How can a binder cover a greasy helix while also satisfying the charged groups beside it? That is the problem posed by this site on a bacterial thioesterase domain-containing protein. All structures here are computed, and each verdict on binding comes from a calculated rating of the interface, not an experiment.

Target: MLQLFEKHQIIYFFMLKSSLSINVAWGHCDPANIVFYPNYFIWFDQSSHLLFDKAGANMSSLMKEFGVVGLPIVDAHSEFLAPSSYGDMIEVTSWVSEWRDKTLITSHEIHNKGRLAVKGTEVRIWAKPHPEDPNRLQGQSIPDSLRSRFEG

Starting nanobody: EVQLVESGGGLVQPGGSLRLSCAASGFTSEDRIMAWFRQAPGKEREGVSGINLKYGYLYYADSVKGRFTISSDNAKNTVYLQMNSLRPEDTAVYYCARLRFRYGKSGNRDVTPYWGKGTLVTVSS

Co-folded model of the target and the binder:
Amino acid sequence: MLQLFEKHQIIYFFMLKSSLSINVAWGHCDPANIVFYPNYFIWFDQSSHLLFDKAGANMSSLMKEFGVVGLPIVDAHSEFLAPSSYGDMIEVTSWVSEWRDKTLITSHEIHNKGRLAVKGTEVRIWAKPHPEDPNRLQGQSIPDSLRSRFEG
Amino acid sequence: EVQLVESGGGLVQPGGSLRLSCAASGFTSEDRIMAWFRQAPGKEREGVSGINLKYGYLYYADSVKGRFTISSDNAKNTVYLQMNSLRPEDTAVYYCARLRFRYGKSGNRDVTPYWGKGTLVTVSS
Repeated sequence: MLQLFEKHQIIYFFMLKSSLSINVAWGHCDPANIVFYPNYFIWFDQSSHLLFDKAGANMSSLMKEFGVVGLPIVDAHSEFLAPSSYGDMIEVTSWVSEWRDKTLITSHEIHNKGRLAVKGTEVRIWAKPHPEDPNRLQGQSIPDSLRSRFEG
Repeated sequence: EVQLVESGGGLVQPGGSLRLSCAASGFTSEDRIMAWFRQAPGKEREGVSGINLKYGYLYYADSVKGRFTISSDNAKNTVYLQMNSLRPEDTAVYYCARLRFRYGKSGNRDVTPYWGKGTLVTVSS
């Protein structure tokens, strides 16, 4: 129990994370003066790209080094726990929370003045163009060399 | 064959500074993270700072940001922790660690820390 809990804390401490500060503007808000929810997904995506840049895994480098099209999203989910309003400063923190054979999960937290306001996840696939259908992707196993850039 | 040797601990007054050193030997390039942990009496061991030796990423606990600075000298296989503006709550045994990460199937991950013997830091009037 203690040893397993300690390992999880070590793993989290050394995960690569991105941070993105957003000043909530008038144009981000709906008529109720709270953030219009699609903007949270725009911010998740921006924060994910900062994370990938930190890891040397931006879209152009992934194609050049690995021959993949990048990390397209195949599923996205959010929980809206508290609203944010015009004039708020919010912090988006992002990391890769789970690694699977051909997919990974990016996780996001948005804090408003220290309060957790929004949670998000995106499932991204490690994929090349499908050899038989140019409108489809073919998933590939994620190399350990990619994962080590994010987790040590 | 692996070794981590800490030095630089001691007694210092509040507001003072200390520099910890950790010399490592017997590790491979796969063991990319060197770190400092601390354990105060009656408390659990906690992460303080770390450095990814390959990519240069730096890690700090919130409680030490702005006061502690981690650095490395790769030619000497040595990592340093500069501790400034020390407070009594920084009193602890400080352990150097080298971390080996392993990735299992289905997204499992594991870490094997290799610990030094520790060096005592006491911040007291």

Numbering runs sequentially along each chain. Mutations are always in the nanobody, and each mutant is built on and compared with the incumbent, the best design so far.

## Positions 55 and 109

What follows from Tyr55 to Gly with Arg109 to Lys? Predicted binding is reduced. Glycine gives up the CDR2 ring's contact with target Arg149. In CDR3, lysine still touches target Ile11 and Glu151 but loses the salt bridge to the latter. Either loss could matter.

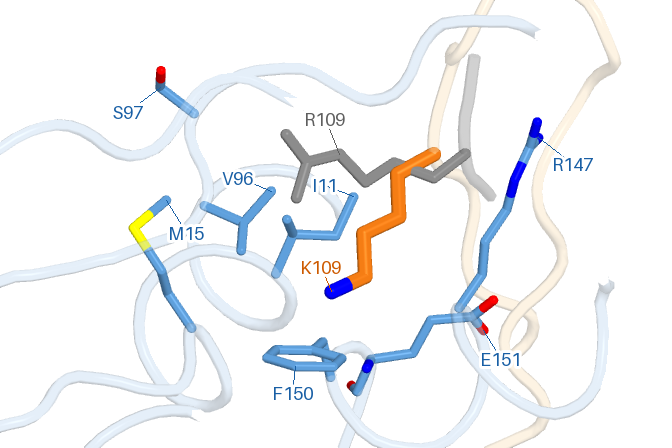
Arg109 to Lys near target Ile11 and Glu151, with the old side chain gray, the new one orange and target residues blue. These views use one predicted model apiece and draw its polar contacts as dashes; the text counts only contacts that most of the models share.

## Positions 33, 59 and 103

How do Ile33 to Tyr, Tyr59 to Trp and Tyr103 to Asn fare? They underperform in silico. Tyr33 and Asn103 add hydrogen bonds to target Gly152 and Glu151, and Trp59 reaches target Leu16. Position 103 leaves target Ser148, however, and the binder's Arg109 loses its salt bridge, which may offset those gains.

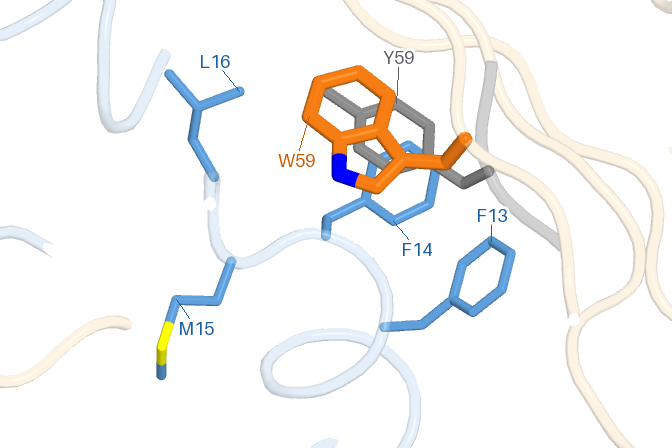
Tyr59 to Trp beside target Phe13, Phe14 and Leu16.

## Positions 59 and 106

What about Tyr59 to Asn with Ser106 to Arg? Predicted binding is essentially unchanged. Asn59 stays against target Phe13 and Phe14 and adds a hydrogen bond to the target's Gly152 backbone, perhaps compensating for the missing ring. Arg106, like the serine, only grazes the target.

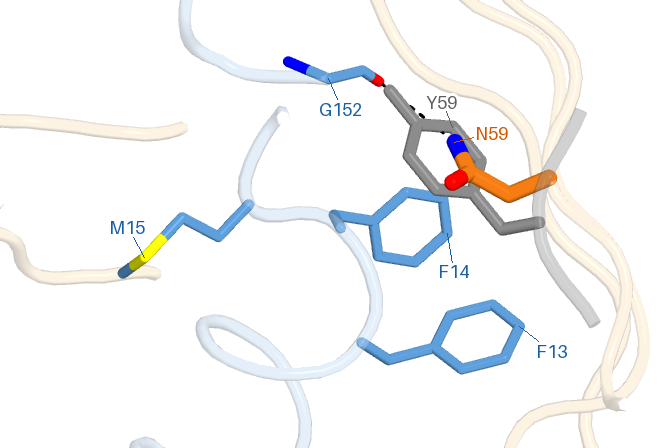
Tyr59 to Asn near target Phe13, Phe14 and Gly152.

## Positions 50 and 101

What happens with Gly50 to Val and Phe101 to Trp? The pair is predicted to be strongly deleterious, and no reliable pose emerges. In the incumbent, Gly50 skims target Phe14, while Phe101 lies against target Ile11, Phe14 and Gly152. Either larger side chain may crowd this patch.

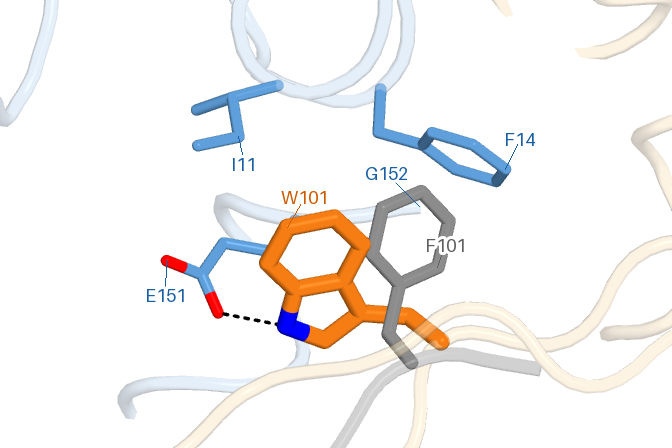
Phe101 to Trp among target Ile11, Phe14, Glu151 and Gly152.

## Positions 55, 59 and 103

Where do Tyr55 to Ile, Tyr59 to Glu and Tyr103 to Lys lead? The mutant is predicted to bind far worse, with no dependable placement. Three contacting rings disappear together. Glu59 would put a charge against target Phe13 and Phe14, and Lys103 would face the like-charged target Arg147, both plausible costs.

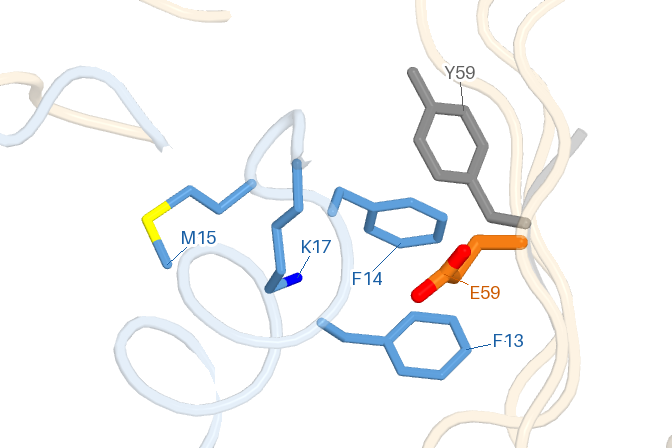
Tyr59 to Glu near target Phe13, Phe14 and Lys17.

## Positions 50 and 55

What do Gly50 to Leu and Tyr55 to Asp do? They are predicted to diminish binding sharply, leaving the pose uncertain. Aspartate could in principle pair with target Arg149, but cannot offer it a ring's broad face. Leucine may also be too bulky beside target Phe14.

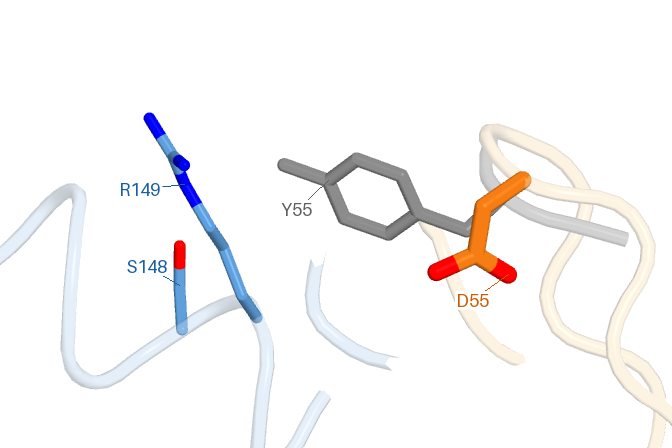
Tyr55 to Asp near target Ser148 and Arg149, with the mutant laid onto the earlier design's pose.

## Position 107

How does Gly107 to Asp compare? It is predicted to be neutral. A backbone hydrogen bond to target Arg147 becomes a salt bridge, and the aspartate also contacts target Glu98 and bonds to the target's Trp99 backbone. Stripping water from a charge next to a glutamate may cancel the benefit.

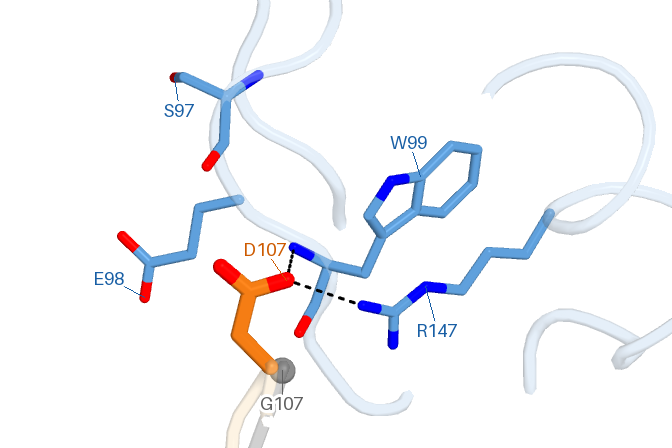
Gly107 to Asp near target Glu98, Trp99 and Arg147.

## Positions 99, 101 and 109

What comes of Leu99 to Asn, Phe101 to Leu and Arg109 to Gln? Predicted binding is greatly reduced, and no pose can be trusted. The original CDR3 residues together cover target Ile10, Ile11 and Phe14. Smaller or more polar replacements probably cover this nonpolar surface poorly.

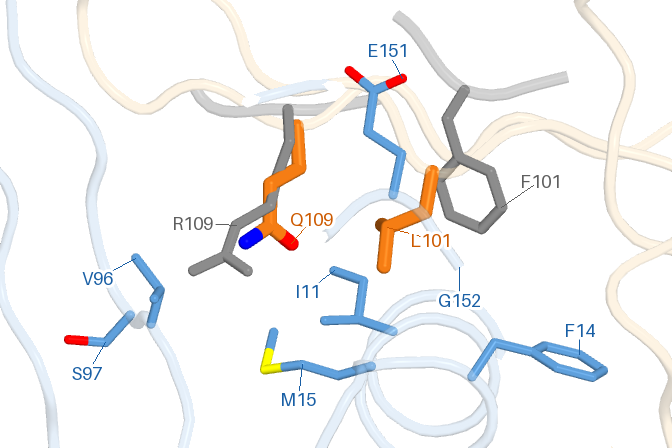
Arg109 to Gln and Phe101 to Leu near target Ile11, Phe14 and Glu151.

## Position 108

What does Asn108 to Tyr do? This mutant outperforms the starting design in silico and becomes the incumbent. Both side chains merely brush target Arg147, so the contacts do not explain the gain.

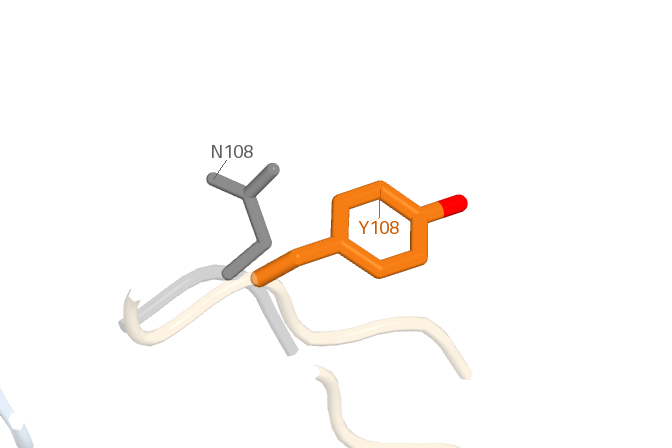
Asn108 to Tyr, with no target residue close enough to be drawn.

## Positions 57, 59 and 99

How do Tyr57 to Lys, Tyr59 to Arg and Leu99 to Thr perform? The mutant underperforms badly in silico, and its pose shifts. Lys57 leaves target Leu16, Thr99 releases target Phe14 and hardly reaches Ile10, and Arg59 sets a charge against target Phe13 and Phe14. Poorer nonpolar coverage is a likely cause.

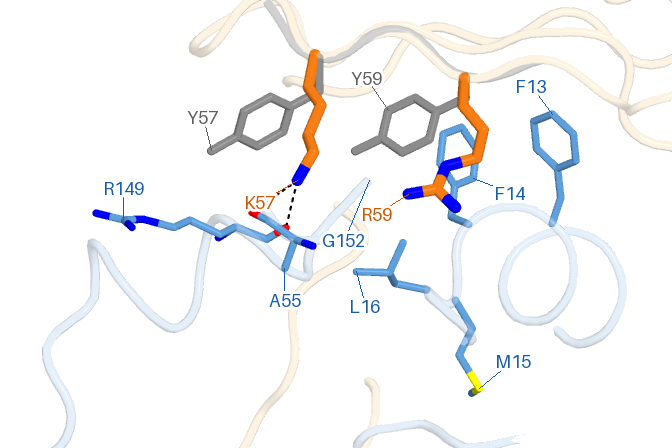
Tyr59 to Arg and Tyr57 to Lys near target Phe13, Phe14, Leu16 and Arg149, with the old binder laid onto the new pose.

## Positions 59 and 103

What if Tyr59 and Tyr103 both change to Phe? Predicted binding is improved, and both mutations are kept. Phe59 stays on target Phe13 and Phe14, despite losing a hydrogen bond to the latter's backbone, and Phe103 stays on target Arg147 and Glu151. The rings appear to suffice, and may be easier to bury without hydroxyls.

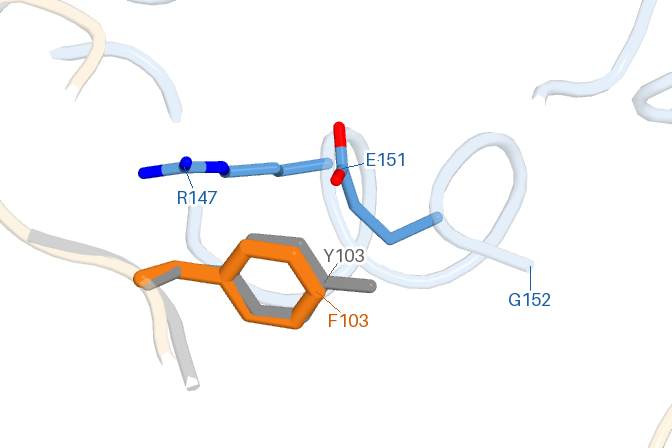
Tyr103 to Phe beside target Arg147, Glu151 and Gly152.

## Positions 57, 99 and 109

What is the effect of Tyr57 to Arg, Leu99 to Ile and Arg109 to Ile? The trio is predicted to boost binding and is carried forward. Arg57 keeps its contacts with target Leu16 and Arg149 and adds a hydrogen bond to the target's Gly152 backbone. Ile99 touches target Ile10 as well as Phe14.

Ile109 retains target Ile11 and removes a positive charge near target Arg147. It forfeits the salt bridge to target Glu151, but the binder's Arg32 now makes one. No single mutation can be credited.

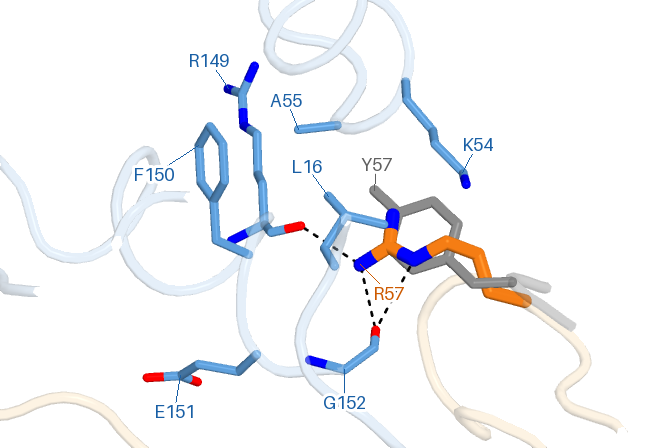
Tyr57 to Arg near target Leu16, Arg149 and Gly152.

## Positions 32, 50 and 55

How does the incumbent respond to Arg32 to Leu, Gly50 to Ser and Tyr55 to Asn? Binding is predicted to be much worse. Leu32 and Asn55 make no lasting contact, abandoning bonds to target Ser148 and Glu151 and packing against target Arg149. Ser50 presses on target Phe14, while the binder's Phe59 loses that contact, possibly through crowding.

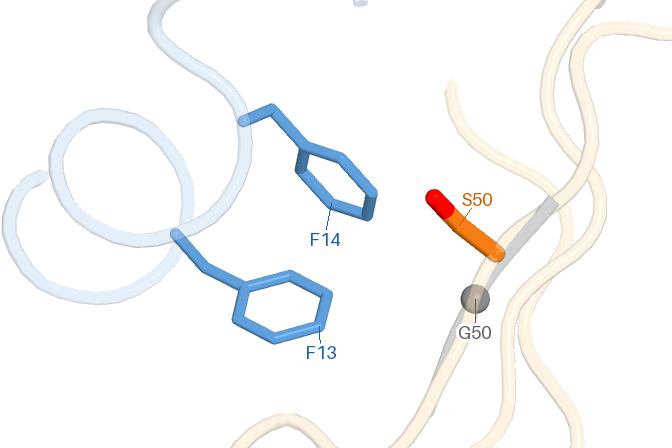
Gly50 to Ser beside target Phe13 and Phe14.

## Positions 59, 102 and 107

What results from Phe59 to Met, Arg102 to Tyr and Gly107 to Tyr? They are predicted to be highly deleterious. Met59 holds target Phe13 but loses Phe14 and Gly152, and Tyr102 drops the contact with target Glu151. Tyr107 trades a backbone hydrogen bond with target Trp99 for packing on Trp99 and Arg100, apparently too little to compensate.

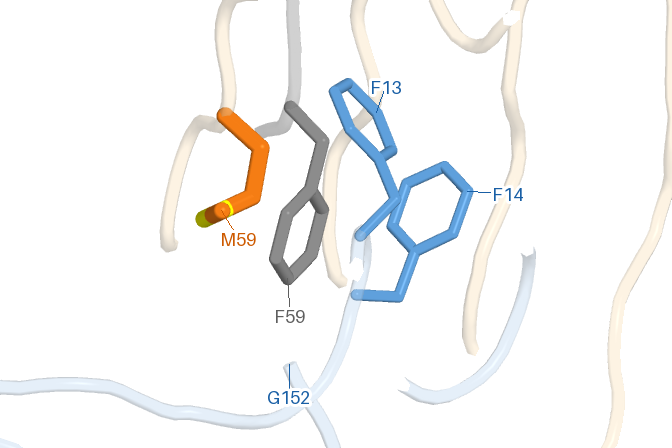
Phe59 to Met near target Phe13, Phe14 and Gly152.

## Positions 33 and 108

What about Ile33 to Leu with Tyr108 back to Asn? The pair is predicted to be beneficial, and both are kept. In CDR1, Leu33 keeps target Phe14 and also reaches Gly152, suggesting a better fit. Neither residue at 108 holds a steady contact, so that position's role remains unexplained.

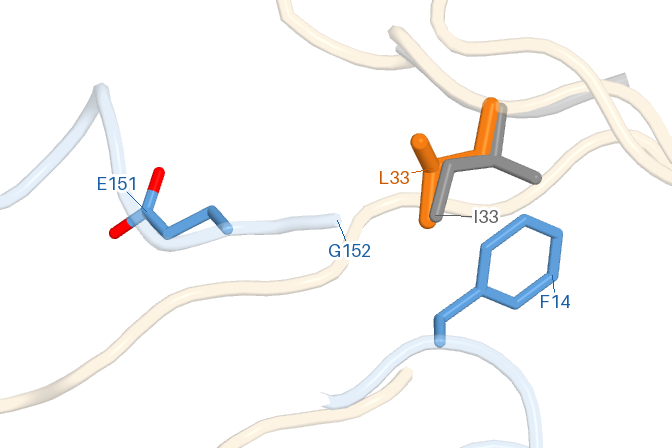
Ile33 to Leu near target Phe14, Glu151 and Gly152.

## What the target asks for

This last mutant is the best overall and is predicted to bind far better than the start. It carries Leu33, Arg57, Phe59, Ile99, Phe103 and Ile109.

Final nanobody: EVQLVESGGGLVQPGGSLRLSCAASGFTSEDRLMAWFRQAPGKEREGVSGINLKYGRLFYADSVKGRFTISSDNAKNTVYLQMNSLRPEDTAVYYCARIRFRFGKSGNIDVTPYWGKGTLVTVSS

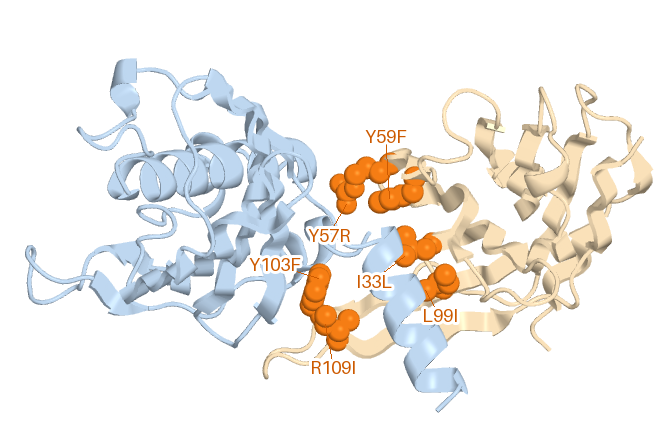
The final complex, with the target pale blue, the binder pale orange and side chains that differ from the start as orange spheres.

The predictions favor nonpolar cover for the target's Ile10, Ile11, Phe13 and Phe14: aliphatic side chains at binder positions 33, 99, 109 and 111, and phenylalanine at 59 and 101. Around the target's C-terminal residues, they favor binder Tyr55 against Arg149, binder Phe103 against Arg147 and Glu151, arginines at 32 and 102 pairing with Glu151, and an arginine at 57 bonding to the backbone.

They argue against any side chain at 50, replacing Tyr55 or Phe101, a charge at 59 and a polar residue at 99, although all of these were tested only alongside other mutations. An extra hydrogen bond or salt bridge does not by itself ensure better predicted binding.